Engineer: The target is a bacterial DM2 domain-containing protein.

Target sequence: MANSALNQKLTPSRKLADVLGSSDPVSRAEAVKGLWDYVKKQDLQNPENRREILADDKLRPLFGKDKISMFEVGGIINSNLEGSKKSSGKKAA

Starting minibinder: NEDEEIENIILLIAAFAQILKEGEEDDDFTDDAREWLQYLVEYLAERRGAAAARKLLAFLLAR

Modelled complex:
Amino acid sequence: MANSALNQKLTPSRKLADVLGSSDPVSRAEAVKGLWDYVKKQDLQNPENRREILADDKLRPLFGKDKISMFEVGGIINSNLEGSKKSSGKKAA
Amino acid sequence: NEDEEIENIILLIAAFAQILKEGEEDDDFTDDAREWLQYLVEYLAERRGAAAARKLLAFLLAR
């Protein structure tokens, strides 16, 4: 079962740690919550499409572009947590 | 690949389900998280079927 993978503490990248406000190891759920909290605090949901996050100066390096969809969040989180499972297909987000 | 995308969606569903279980029910933060969870579950349902998506969500919330 992969349930423990959700709770495993992993070291965030510098870019993700800057968003979270801490370099301490976090689970994937904690990383998602930290990003979500930052997005809500900075009001970065796209008002034209609430399924999108707009990148500010801090998120831009993390996202690699000016906005992402909610469906890309998991891939971004996984790419920025050390030891996270990342199956590298050619088009993995 | 599509399996990797689905794994990422399942992780998000699990993460938001955990946030909702630990959060306050009347908080705007929690309400917005619930909205995203609904979108993610609908996305999974279109890929894997509504029954599978509901079963996963029920399992995660029951913990």

Analyst: All structures and binding effects here are computed predictions, not laboratory measurements.

Engineer: What happens with the binder substitutions L to N at position 12 and V to L at position 41?

Analyst: L12 rests against target V32, V73 and G74, while V41 has no stable contact. Computed binding goes down, so the starting design remains the parent. N12 retains only target G74, suggesting that a polar amide suits the two valines poorly.

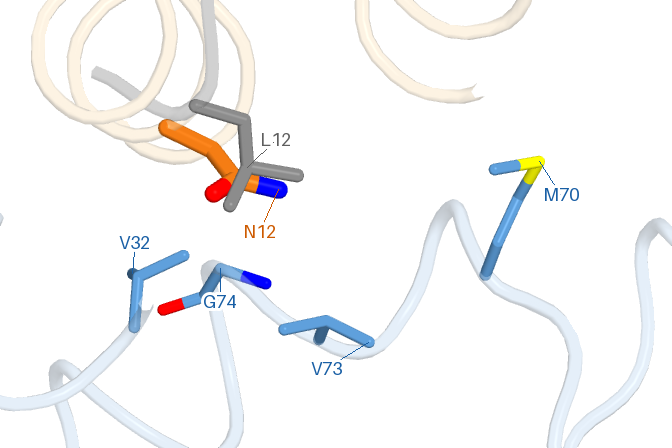
L to N at position 12, with the old side chain gray, the new one orange, and target V32, M70, V73 and G74 blue. These views use one predicted model apiece and draw its polar contacts as dashes; some don't hold up in repeat predictions, and the text doesn't count them.

Engineer: And F to M at position 16 with I to E at position 19?

Analyst: F16 contacts target V32 and W36, and I19 meets target K33. The mutant underperforms in silico. E19 stays against that lysine, but M16 only grazes target V32, so lost aromatic packing may contribute.

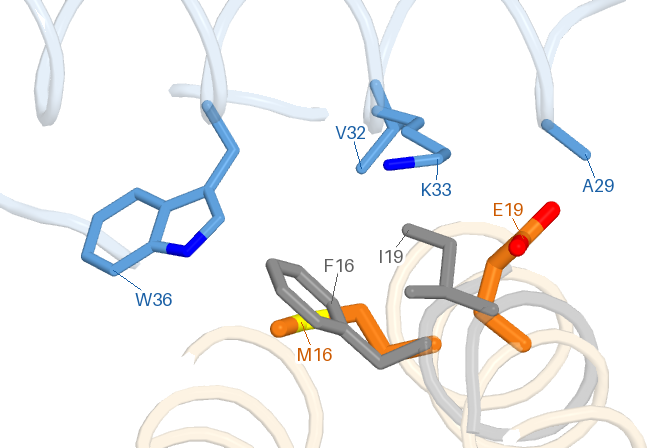
I to E at position 19 and F to M at position 16, with target A29, V32, K33 and W36.

Engineer: What about E to P at position 4 and A to I at position 15?

Analyst: E4 brushes target K86, and A15 sits on target A29 and V32. Computed binding is essentially unchanged, and the parent stays. I15 adds target L6, but binder A14 loses it and binder L40 loses target M70, so gains and losses may cancel.

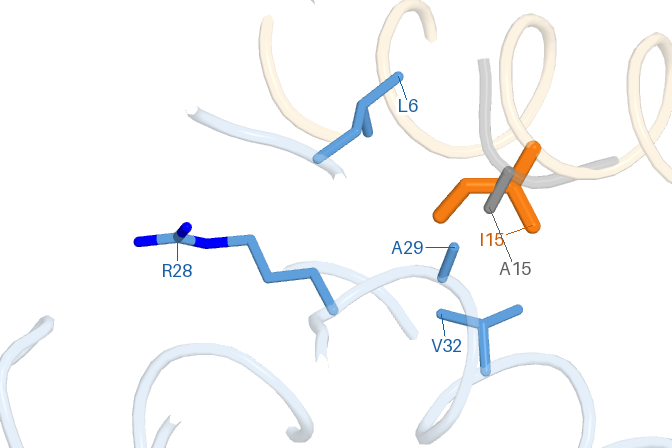
A to I at position 15, with target L6, R28, A29 and V32.

Engineer: How do N to Q at position 8 and Y to L at position 43 fare?

Analyst: N8 lies on target G74 and hydrogen-bonds to target N78, while Y43 meets target F71. The modelled interaction gets weaker. The binder cannot be placed reliably, so contacts cannot explain why.

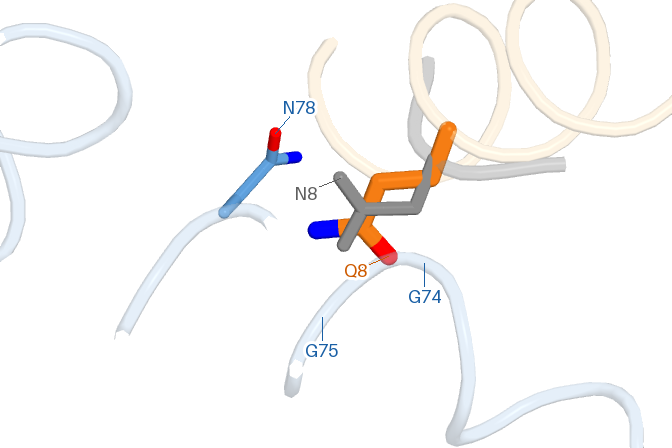
N to Q at position 8, with target G74, G75 and N78.

Engineer: And L to F at position 60 with R to Q at position 63?

Analyst: L60, in the third helix, has no lasting contact, and terminal R63 skims target N7. This mutant outperforms in silico and becomes the parent. F60 reaches target L6 in place of binder A14, while Q63 makes no stable contact. The larger ring may cover that leucine better, though neither substitution is isolated.

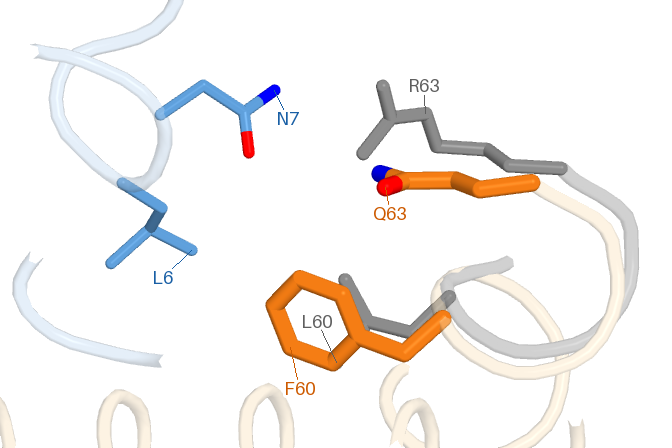
L to F at position 60 and R to Q at position 63, with target L6 and N7.

Engineer: What follows from L to Y at position 11 and F to Y at position 16?

Analyst: L11 contacts target R28 and V32, and F16 target V32 and W36. Computed binding goes down sharply. Y11 keeps only target R28 and Y16 only target V32, which binder L12 loses. The hydroxyl-bearing rings probably fit this nonpolar patch poorly.

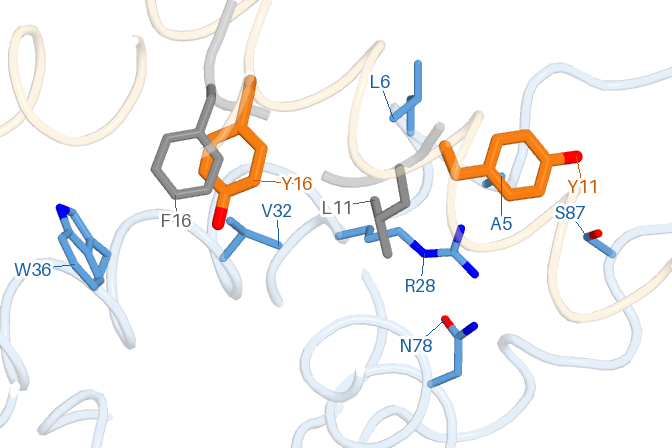
L to Y at position 11 and F to Y at position 16, with target R28, V32, W36 and nearby residues.

Engineer: And I to V at position 9 with L to N at position 12?

Analyst: I9 touches target F71, and L12 target V32, V73 and G74. The modelled interaction gets much weaker. V9 keeps its partner, whereas N12 trades packing for a hydrogen bond to the target M70 backbone, probably poor compensation for burying an amide.

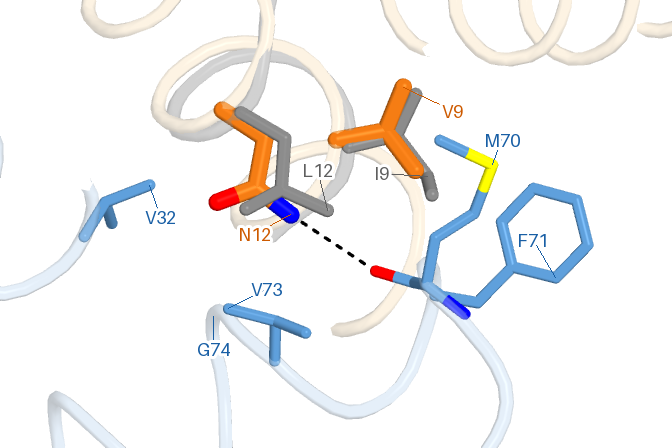
L to N at position 12 and I to V at position 9, with target V32, M70, F71, V73 and G74.

Engineer: What about E to H at position 7, L to K at position 12 and Y to F at position 39?

Analyst: E7 has no regular partner, L12 occupies the target's valine patch, and Y39 meets target R51 and M70. The mutant underperforms badly in silico, with no dependable binding geometry. Burying lysine's charge is a plausible cause.

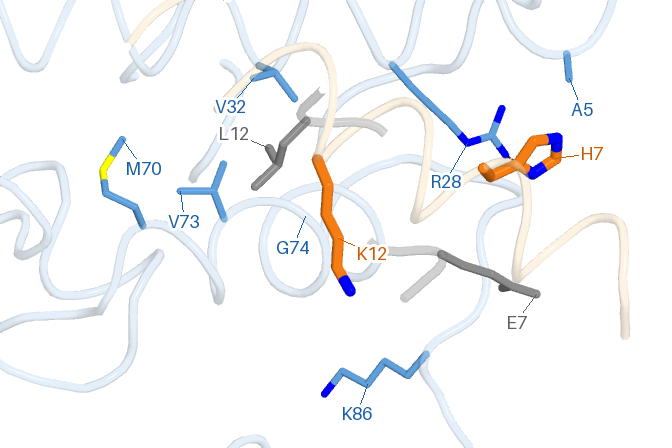
L to K at position 12 and E to H at position 7, with target R28, V32, V73, G74 and nearby residues.

Engineer: And N to S at position 8 with W to S at position 36?

Analyst: N8 contacts target G74 and N78. Binder W36 nestles against target W36, R51, I53 and M70 and hydrogen-bonds to the target R50 backbone. Computed binding drops. S8 bonds to the backbone of target F71 and G74, but S36 scarcely reaches target W36 and M70, probably leaving that site underfilled.

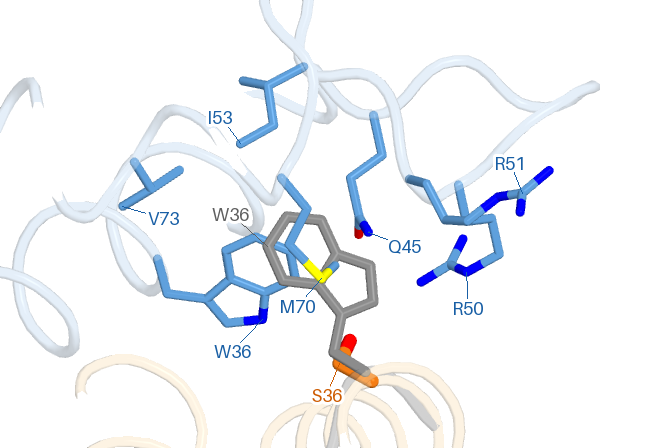
W to S at position 36, with target W36, Q45, R50, R51, I53, M70 and V73.

Engineer: How about E to R at position 7 and L to F at position 11?

Analyst: E7 lacks stable contacts, and L11 lies against target R28 and V32. The modelled interaction holds about level, so the parent stays. R7 grazes target S87, and F11 adds target L6, G74 and I77. Binder F60 loses target L6, perhaps offsetting that gain.

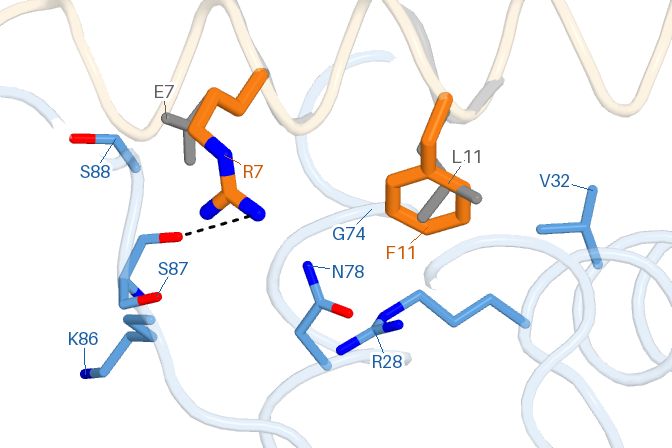
L to F at position 11 and E to R at position 7, with target R28, V32, G74, S87 and nearby residues.

Engineer: And E to R at position 7, N to G at position 8 and Y to D at position 39?

Analyst: E7 has no fixed partner, N8 meets target G74 and N78, and Y39 target R51 and M70. In silico, the mutant underperforms. D39 forms a salt bridge with target R51, but G8 loses the hydrogen bond, and binder D32 and W36 lose their bonds to target R50. Glycine may also loosen the first helix.

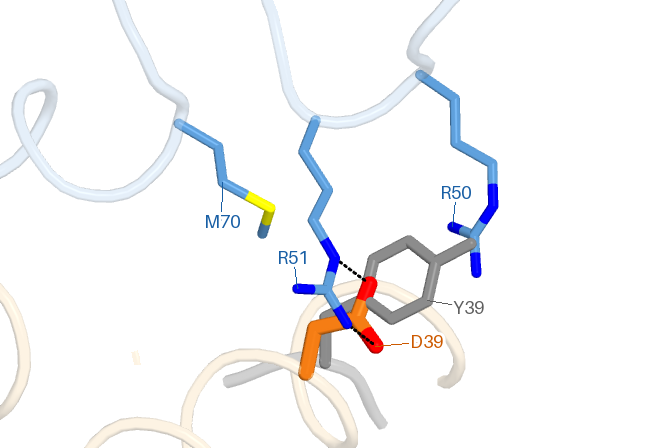
Y to D at position 39, with target R50, R51 and M70.

Engineer: What do F to V at position 16 and A to L at position 33 do?

Analyst: Both old residues touch target W36, and F16 also target V32. Computed binding stays about the same, and the parent is retained. V16 loses its contacts, while L33 lies against target W36 and binder Q18 picks up target L6 and N7, possibly compensating.

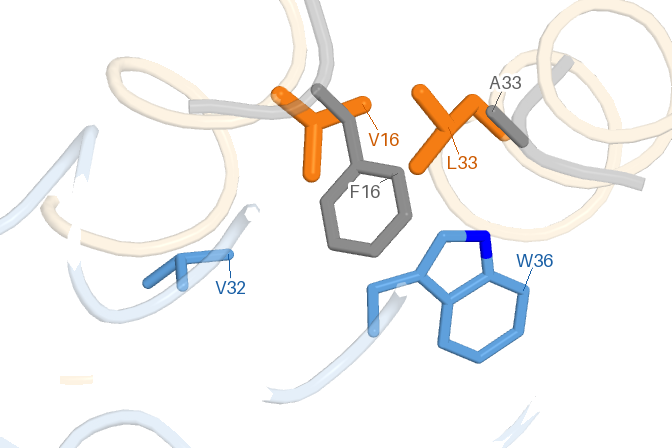
F to V at position 16 and A to L at position 33, with target V32 and W36.

Engineer: And Q to Y at position 18, W to R at position 36 and Y to D at position 39?

Analyst: Q18 has no persistent contact, binder W36 fills the site around target W36, I53 and M70, and Y39 meets target R51 and M70. The modelled interaction gets stronger, making this the parent. Y18 covers target A29, E30 and K33, and D39 salt-bridges to target R51. R36 lies along target W36, R50 and M70, despite the nearby like charge. Its long chain may replace some tryptophan packing, but the gain belongs to the trio, especially as D39 also appears in an underperforming mutant.

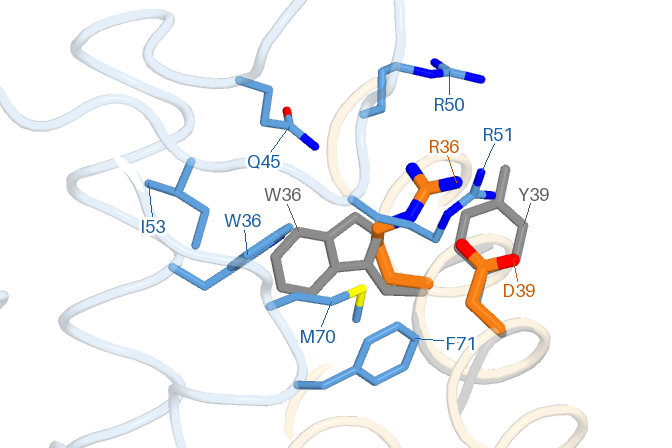
W to R at position 36 and Y to D at position 39, with target W36, R50, R51, M70 and nearby residues.

Engineer: What about A to G at position 51 and F to R at position 59?

Analyst: Both sit in the third helix without steadily touching the target. Computed binding goes down. Neither replacement engages the target either, so contacts offer no explanation, though the binder's fold might be less stable.

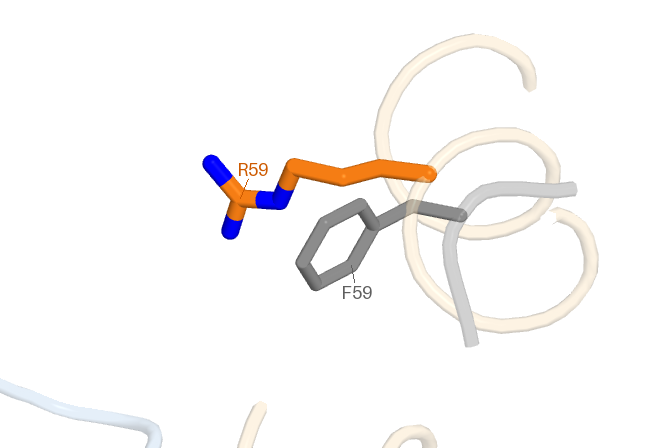
F to R at position 59, with no target residue close enough to draw.

Engineer: And I to V at position 9, L to N at position 12 and I to H at position 19?

Analyst: I9 meets target F71, L12 target V32, F71, V73 and G74, and I19 target K33. The mutant underperforms by a wide margin in silico. Its placement is uncertain, but losing the leucine is again a likely contributor.

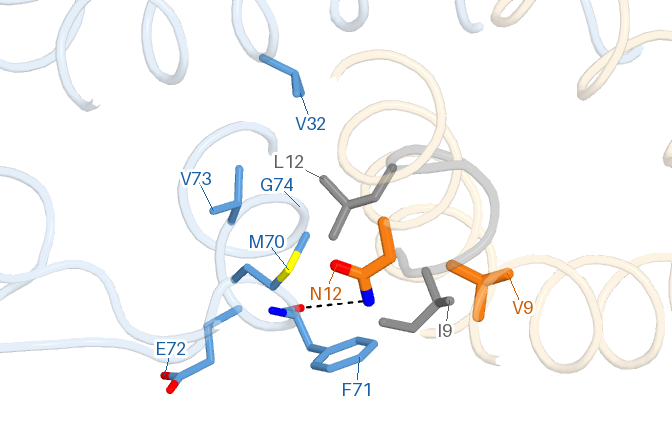
L to N at position 12 and I to V at position 9, with target V32 and M70 through G74.

Engineer: How does L to N at position 12 fare with I to F at position 19?

Analyst: L12 and I19 start from those same contacts. The modelled interaction is far weaker, and no trustworthy arrangement emerges. Keeping position 19 hydrophobic apparently cannot make up for N12.

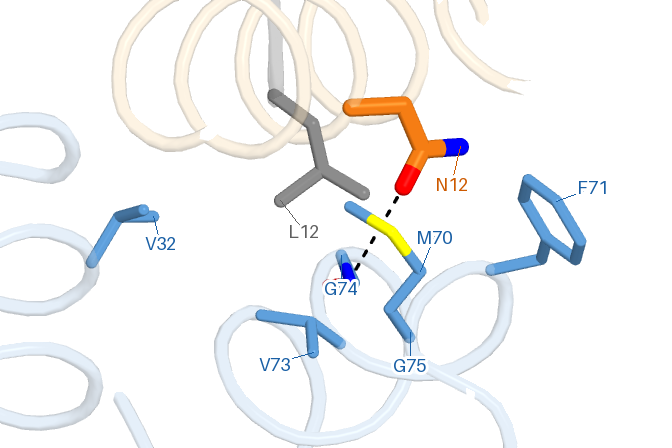
L to N at position 12, with target V32, M70, F71, V73, G74 and G75.

Engineer: And F to N at position 29 with Y to M at position 43?

Analyst: F29 contacts target W36, D37 and K40, and Y43 target F71. Computed binding goes up, and both substitutions enter the parent. N29 keeps target K40 and M43 keeps target F71. Binder L11, F16 and I19 gain target V32, M70 and W36 respectively, although other first-helix contacts disappear. Smaller side chains may let the helices settle differently.

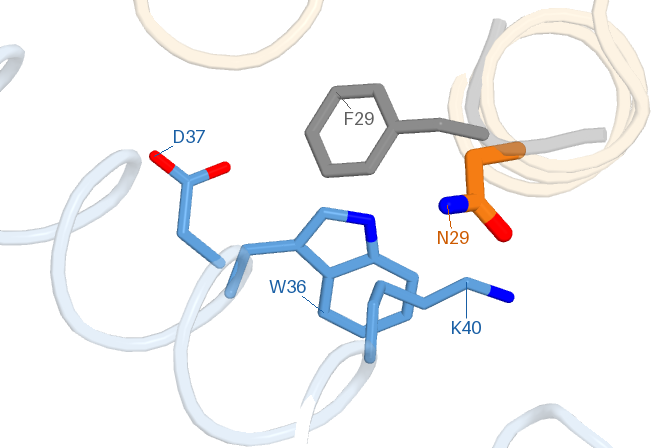
F to N at position 29, with target W36, D37 and K40.

Engineer: What about N to G at position 8, L to N at position 12 and N to F at position 29?

Analyst: N8 meets target G74 and N78, L12 target V32, F71 and V73, and N29 target K40. Computed binding falls steeply. The binder has no reliable position, plausibly because two first-helix anchors go together.

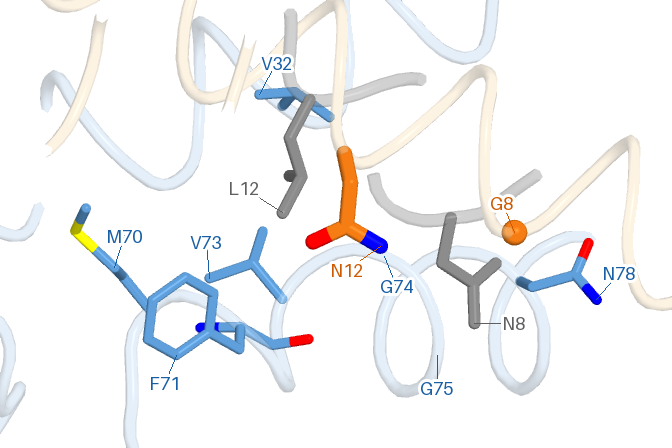
L to N at position 12 and N to G at position 8, with target V32, F71, V73, G74, N78 and nearby residues.

Engineer: And L to N at position 12 with N to F at position 29?

Analyst: L12 again starts on target V32, F71 and V73, and N29 on target K40. The modelled interaction weakens greatly. The binder docks differently, with N12 skimming target F71, G74 and G75 and F29 moving to target R50, R51 and M70. This suggests the leucine helps set the orientation.

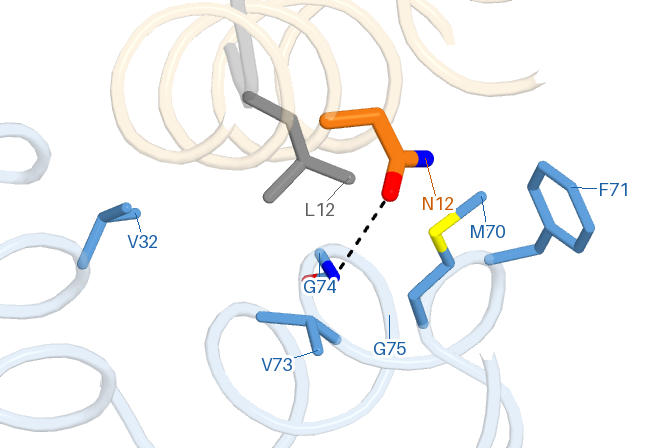
L to N at position 12, with target V32, M70, F71, V73, G74 and G75.

Engineer: Which design is best overall?

Analyst: The parent carrying Y18, N29, R36, D39, M43, F60 and Q63 far outperforms the start in silico, with a confidently predicted interface.

Its sequence: NEDEEIENIILLIAAFAYILKEGEEDDDNTDDARERLQDLVEMLAERRGAAAARKLLAFFLAQ

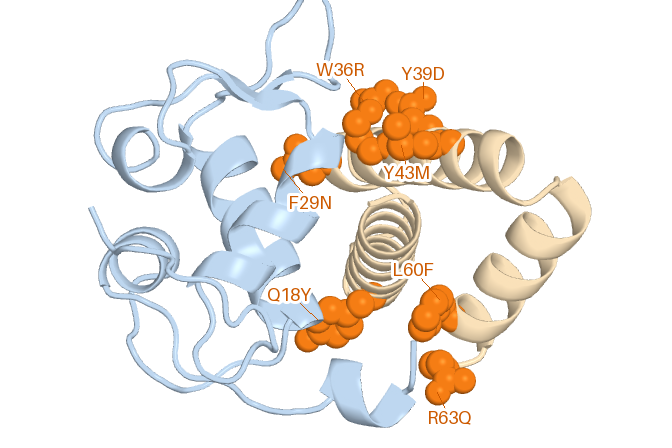
The final complex, with the target pale blue, the binder pale orange and side chains differing from the start as orange spheres.

Engineer: What does this target want from a binder?

Analyst: The predictions favor a nonpolar first-helix face, with binder L11, L12, A15, F16 and I19 covering the surface around target V32, W36, M70, F71 and V73. Leucine at position 12 has the most support: every mutant with a polar replacement underperforms in silico, though each carries other substitutions too. At the edges, binder N8 supplies an amide for target N78, and Y18 a ring for target E30 and K33.

On the second helix, they favor acidic D32 and D39 facing target K40, R50 and R51, a long or bulky residue at position 36, and hydrophobic L40 and M43 against target F71. Position 29 can be small and polar, while aromatic F60 lets the third helix reach target L6.

They argue against polar residues at position 12 and, more tentatively, against replacing N8, putting tyrosines at both 11 and 16, shrinking position 36 to serine or introducing glycine into the helices.